# Refining a minibinder against a bacterial pyrophosphokinase

The target is bacterial 2-amino-4-hydroxy-6-hydroxymethyldihydropteridine pyrophosphokinase.

Target sequence: MSRVFIGIGSNKGQRQRNIERALTHLRNDEDIEIKKVSSIIETEPEGGPLEQKFLNLAIEIETYINPYNLFKRLKNIERMLGRNLDDERWQPREIDLDILLFDDLVIKGKNLKIPHPLMHKRFFVLKPLSQIAPDIRHPIYNKTILELLNELETKNESNSEYRQHEEGFSPGTKQE

Starting binder: MNYIEVFDKAHRLYAYYMDKMADEGSLPPNFKAVFRRVVKLMQMALEEDDEEKIQEILEVMIVLLKRMEGFVEEFLRRQQ

Backbone model:
Amino acid sequence: MSRVFIGIGSNKGQRQRNIERALTHLRNDEDIEIKKVSSIIETEPEGGPLEQKFLNLAIEIETYINPYNLFKRLKNIERMLGRNLDDERWQPREIDLDILLFDDLVIKGKNLKIPHPLMHKRFFVLKPLSQIAPDIRHPIYNKTILELLNELETKNESNSEYRQHEEGFSPGTKQE
Amino acid sequence: MNYIEVFDKAHRLYAYYMDKMADEGSLPPNFKAVFRRVVKLMQMALEEDDEEKIQEILEVMIVLLKRMEGFVEEFLRRQQ
């Protein structure tokens, strides 16, 4: 079977319930076996200032489904869960299901990219993924998930340090 | 068969036999490389509009599928 890692995120509506419904759809799929589920983390939104915080997790699955058919199944779950039965209007997608890694395959298609092109830059991807598979290698960067997470955290700490130091040039800063 | 069905067959051989062959120290060095080429051809076919070019891509994918089948048949023969 192919070993696949999926990122799951929600920042609209009943976020926890959306995640639980997505996991239920995946568990009920006869062609998918969930092997590991990370803890859920809460992160700041990347969008506008009035969006809810994200809930994010990663899962490991095993399947014989090819990457393009798996992508279609995940997008179908997103569409089914994007309906708001309490609102007559179609709502924006309330759940994201992204293929992060599919074995060590590299797919650079117009509509499907594997590995996920931004996963190495995203704490909300690397942190939960490191809980379930710290030692798997990114097939493009040839680094483990844990190595990528450590690099991201080191970069963020350095950037925070520079910004704190820059503020310290002003009279009456916390440096005093 | 169309190129989607050929890809699905190739992927099923890869998904089922790759680990079995590797676990027994019998994985042909080209098995993974052949499947990766099928993946690239699938990407090309998905983005191609010219039916004649799609047919050419399909013909290559069928040859590569047959190579993958040959690797699996040899593996299974050695198990008996």

Every structure here is predicted, and every outcome is computed from the modelled interface rather than measured.

## 1. R12E

Binder Arg12, on helix 1, only grazes target Tyr64. What does reversing its charge do?

Prediction: The variant comes out far behind the starting design, with no reliable placement on the target. So faint a contact cannot explain this, though negative charge may be unwelcome here.

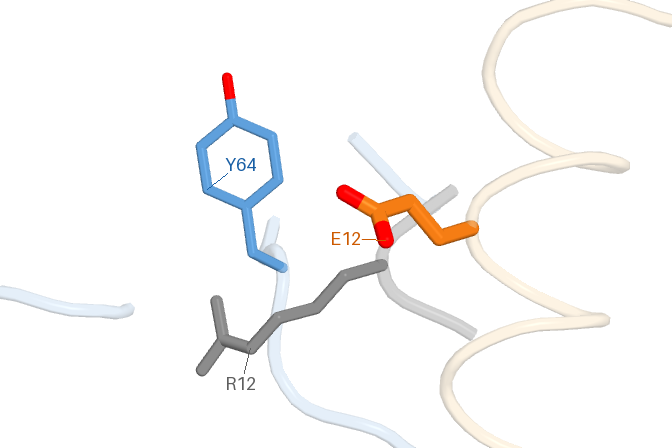
R12E beside target Tyr64, with the old side chain gray, the new one orange and the target blue. Only one of the repeated predictions is pictured each time, with dashes for its possible hydrogen bonds; the discussion ignores those that don't recur across predictions.

## 2. F7Y + Y14H + Q43M

Binder Phe7 rests against target Asn66, Pro67 and Tyr68, and binder Tyr14 skims target Asp103 and Asp104. Binder Gln43 contacts target Ile107 and hydrogen-bonds to the Lys108 backbone. What happens when all three change?

Prediction: Together they fall far behind. No dependable complex emerges. Methionine cannot reproduce glutamine's side-chain hydrogen bonding, but any of the substitutions could be responsible.

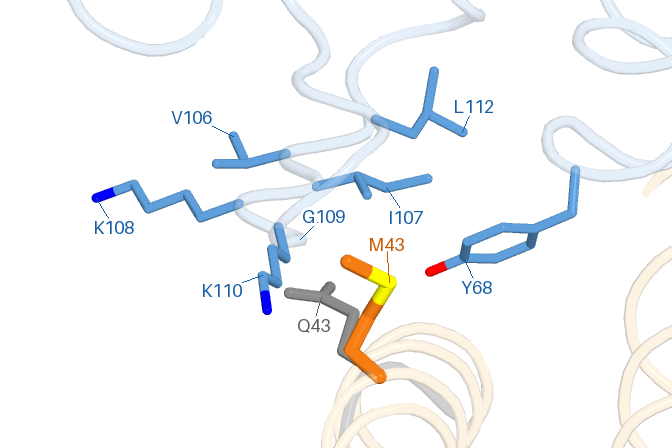
Q43M, overlaid on the reference pose, near target Ile107, Lys108 and Gly109.

## 3. L46F + E47R

On helix 2, binder Leu46 lies against target Tyr68, and binder Glu47 hydrogen-bonds to the backbone of target Lys110. How do a ring and a positive charge fare here?

Prediction: This pair lands far behind the starting design, which remains the reference. The binder's position becomes uncertain. Phenylalanine may crowd target Tyr68, or arginine may repel the target's nearby lysines.

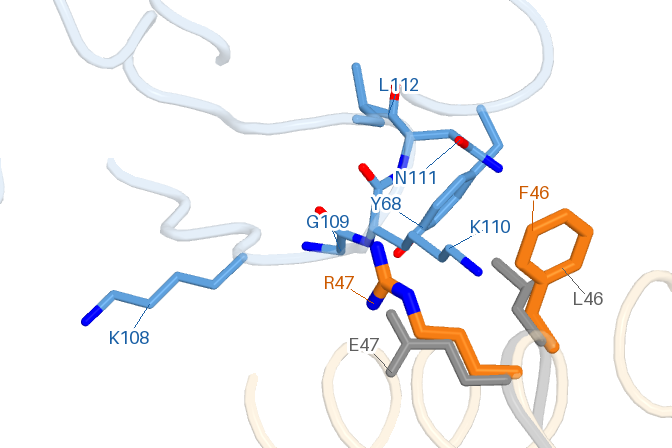
L46F + E47R, overlaid on the reference pose, near target Tyr68, Lys108 and Lys110.

## 4. L46V

What if binder Leu46, which meets target Tyr68, is shortened to valine?

Prediction: Valine comes out far ahead, and this variant becomes the reference. Val46 only brushes target Tyr68, while binder Gln43 shifts its packing from target Ile107 to Lys108 and Gly109. A smaller side chain may let helix 2 settle against that loop, which would also fit the result of the variant containing Phe46.

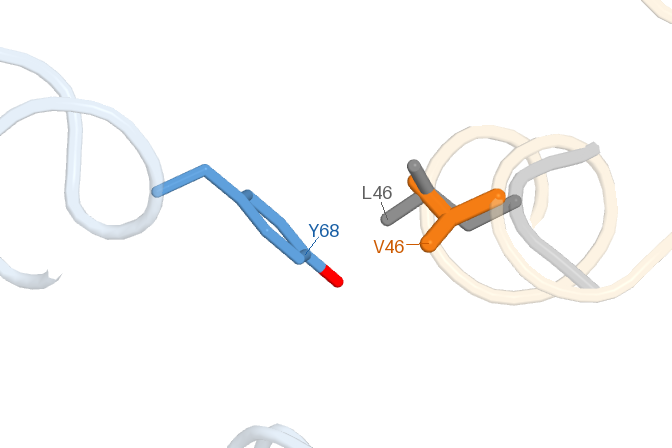
L46V beside target Tyr68.

## 5. M18Q

Binder Met18 has no lasting contact with the target. Does a polar glutamine change the picture?

Prediction: The two designs come out about level, so the reference stays. Gln18 hydrogen-bonds to the backbone of target Met1, and binder Asp19 gains bonds to target Met1 and Tyr64. Binder Tyr16 loses its packing against that tyrosine, perhaps cancelling the gains.

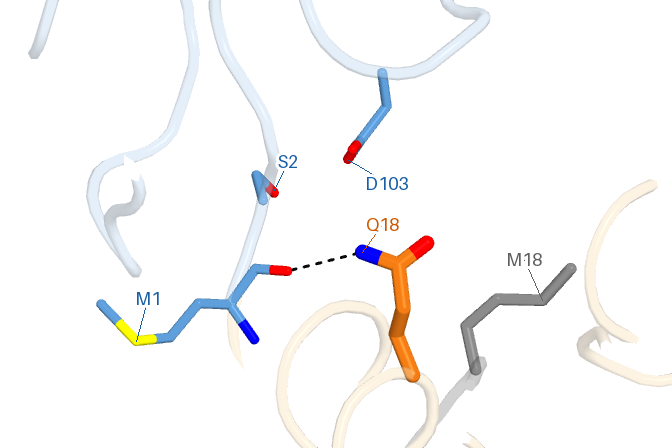
M18Q near target Met1, Ser2 and Asp103.

## 6. I4K + M18Q + V60E

Binder Ile4 and Met18 on helix 1, and Val60 on helix 3, all lack persistent target contacts. What comes of making all three polar?

Prediction: The combination moves ahead and becomes the reference. Gln18 hydrogen-bonds to target Asp103 as well as the Met1 backbone. Binder Asp19 again bonds to target Met1 and Tyr64, and binder Tyr16 again loosens. Lys4 sits near the like charge of target Lys72, and Glu60 finds no stable partner on the target. Since M18Q alone is neutral, the other substitutions probably contribute, but their shares are unknown.

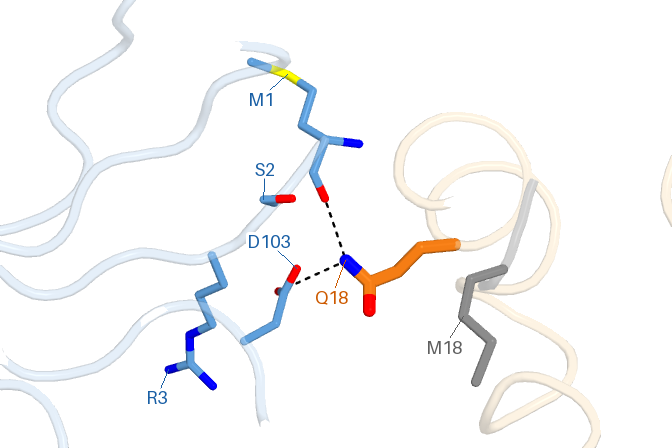
M18Q among target Met1, Ser2, Arg3 and Asp103.

## 7. D8T + R12I + E47T

Binder Asp8 hydrogen-bonds to target Asn66, and binder Arg12 grazes target Tyr64. Binder Glu47 leans on target Lys110 and bonds to its backbone. How do uncharged, branched residues compare?

Prediction: They come out far behind, leaving no trustworthy bound arrangement. Disrupted hydrogen bonds on both helices are a plausible cause, though no substitution is tested alone.

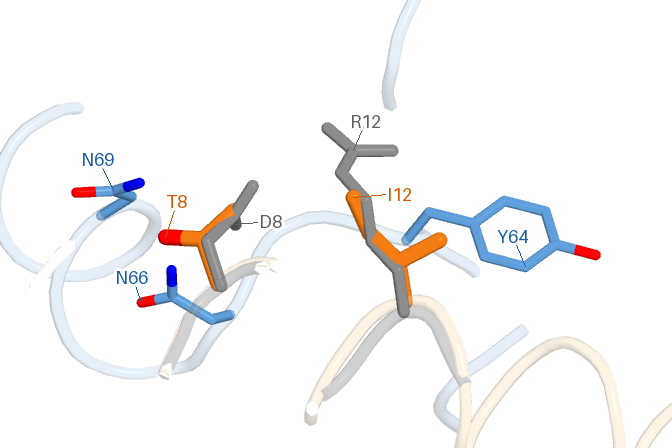
D8T + R12I, overlaid on the reference pose, near target Tyr64, Asn66 and Asn69.

## 8. A15K

Binder Ala15 nestles against target Met1 and Tyr64, sharing a backbone-to-backbone hydrogen bond with Met1. What does lysine do in its place?

Prediction: Lysine puts the design far behind, and the complex cannot be modelled with confidence. A long, charged side chain probably does not fit where a methyl group sits so close to the target.

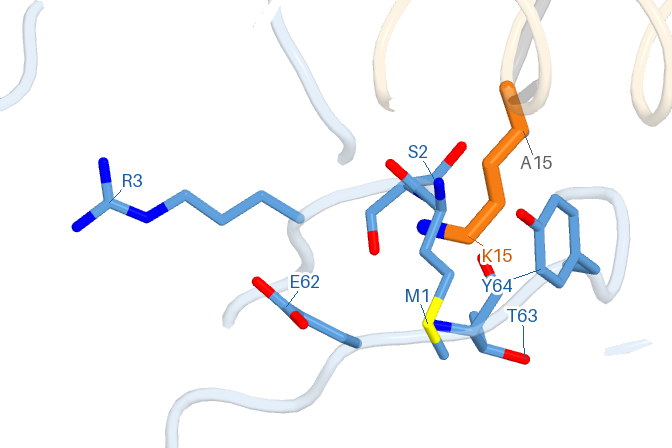
A15K, overlaid on the reference pose, near target Met1, Ser2 and Tyr64.

## 9. D19F

Binder Asp19 touches target Met1 and hydrogen-bonds to its backbone and to target Tyr64. How does phenylalanine compare?

Prediction: The variant comes out behind. Phe19 makes only glancing contact with those two residues, so it seems to give up polar interactions without earning useful packing in return.

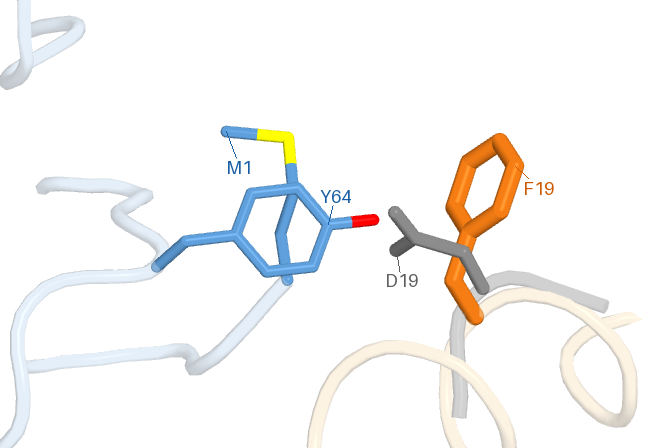
D19F beside target Met1 and Tyr64.

## 10. Y16R + P28F

Binder Tyr16 now only skims target Tyr64, while binder Pro28, on helix 2, makes no sustained target contact. What follows from replacing both?

Prediction: The pair comes out ahead and is carried forward as the reference. Arg16 still just skims target Tyr64, and Phe28 has no regular target partner. Elsewhere, binder Val46 settles against target Tyr68, while binder Asp19 loses its hydrogen bonds to the target. Removing proline might adjust helix 2, but the contacts neither explain the gain clearly nor assign it to one substitution.

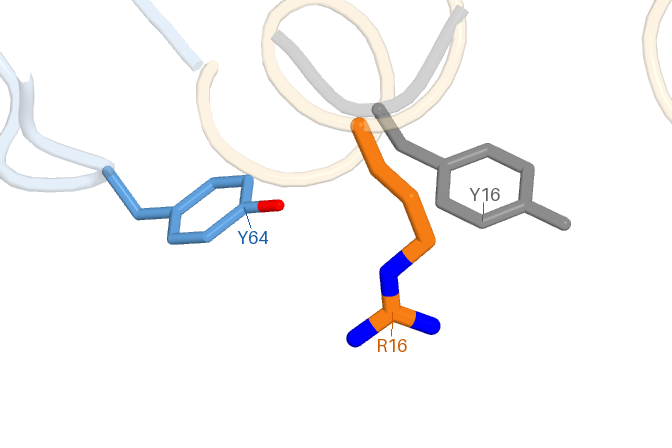
Y16R beside target Tyr64.

## 11. V39F

Binder Val39 sits against target Ile107. What is the effect of a larger hydrophobic side chain?

Prediction: This design drops far behind the reference. Phe39 reaches target Leu105, Val106 and Ile107, but binder Phe7 and His11 lose their packing with target Pro67, and binder Gln43 loses its bond to the target Lys108 backbone. The ring probably acts as a wedge, gaining local contact while displacing both helices.

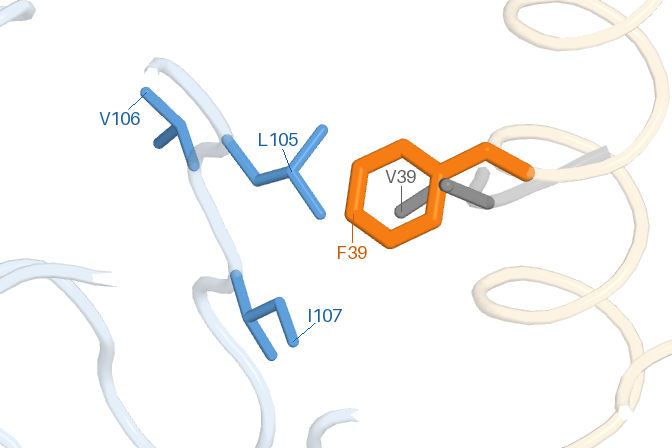
V39F near target Leu105, Val106 and Ile107.

## 12. R12Y

Binder Arg12 still makes only faint contact with target Tyr64. Does tyrosine make a difference?

Prediction: It finishes roughly even with the reference and is not kept. Tyr12 does pack against target Tyr64, but the added contact apparently brings little net benefit.

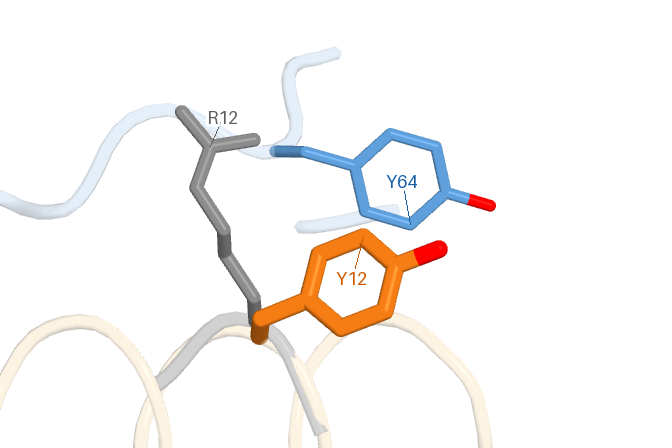
R12Y beside target Tyr64.

## 13. R12W + R16W

Binder Arg12 and Arg16 each brush target Tyr64. What happens with tryptophan at both positions?

Prediction: The double substitution ends up far behind. Trp12 lies against target Tyr64, Trp16 hardly reaches it, and binder Asp19 regains its bond to the target Met1 backbone. These contacts do not explain the loss. Added bulk or the removal of two positive charges may matter.

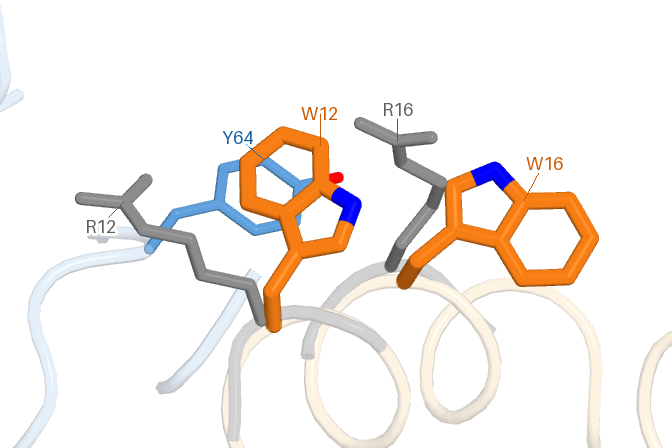
R12W + R16W around target Tyr64.

## 14. R12K

Suppose binder Arg12, at the edge of target Tyr64, keeps its charge but becomes lysine. Where does that leave the design?

Prediction: It comes out about level, and the reference keeps arginine. Lys12 touches target Tyr64 just as lightly. Together with the tyrosine result, this suggests that neither arginine's shape nor its charge is essential here.

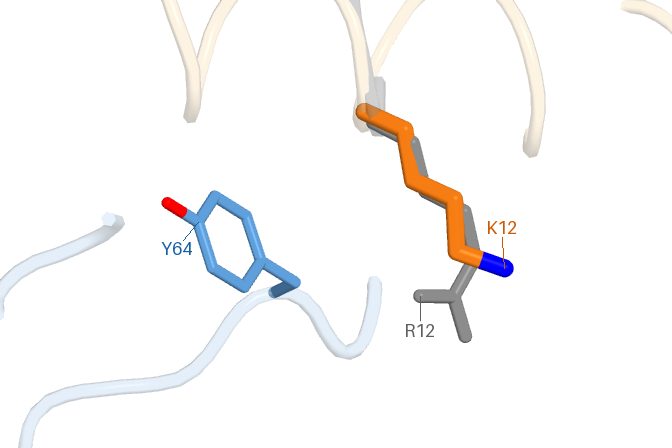
R12K beside target Tyr64.

## 15. A15L + R16F + R36M

Binder Ala15 fits against target Met1 and Tyr64, and binder Arg16 grazes the same tyrosine. Binder Arg36 forms a salt bridge with target Asp104. How do three hydrophobic replacements fare?

Prediction: The trio comes out far behind. Leu15 contacts target Ser2 and Tyr64 but lacks the backbone bond to Met1, Phe16 makes no lasting contact, and Met36 trades the salt bridge for packing against target Leu105. Binder His11 loses its bond to target Tyr64 and its packing with Pro67, while binder Gln18 loses its bond to target Met1. Crowding at position 15 would agree with A15K, though the missing salt bridge could also contribute.

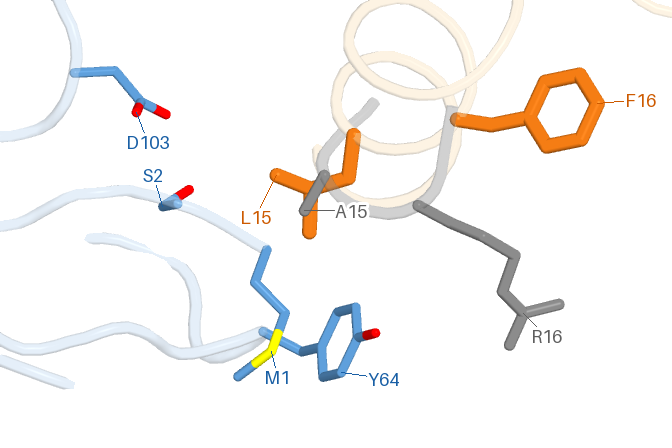
A15L + R16F near target Met1, Ser2, Tyr64 and Asp103.

## The resulting design

The best design overall is variant 10, which comes out far ahead of the start in the prediction. It carries I4K + Y16R + M18Q + P28F + L46V + V60E, and its interface is modelled with confidence.

Final binder: MNYKEVFDKAHRLYARYQDKMADEGSLFPNFKAVFRRVVKLMQMAVEEDDEEKIQEILEEMIVLLKRMEGFVEEFLRRQQ

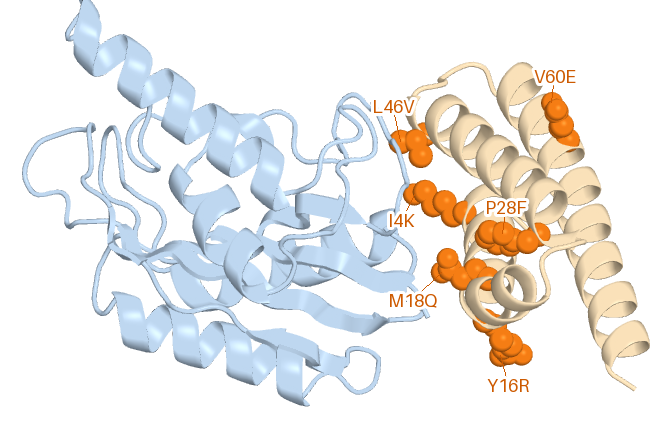
The whole final complex, with the target pale blue, the binder pale orange and side chains that differ from the start as orange spheres.

## What the predictions favor

Two binder helices carry the modelled interface. On helix 1, the favored design keeps aromatic Phe7 against target Asn66, Pro67 and Tyr68, and a small Ala15 against target Met1 and Tyr64. Polar side chains supply hydrogen bonds: Asp8 to target Asn66, His11 to target Ser2 and the Tyr64 backbone, and Gln18 to target Asp103 and the Met1 backbone.

On helix 2, positive Lys32 and Arg36 pair with target Asp104. Hydrophobic Phe35, Val39 and Met42 meet target Leu105, Ile107 and Tyr68, respectively, while polar Gln43 and Glu47 bond to the target backbone at Lys108 and Lys110. Many of these binder residues are never varied alone, so their roles rest mainly on modelled contacts.

The clearest preference is for compact side chains at close quarters: alanine at binder position 15 and valine at 39 and 46. Position 12 tolerates arginine, lysine or tyrosine. The predictions argue against glutamate at 12, paired tryptophans at 12 and 16, phenylalanine at 19, and extra bulk at 15, 39 or 46, even when it adds local contact.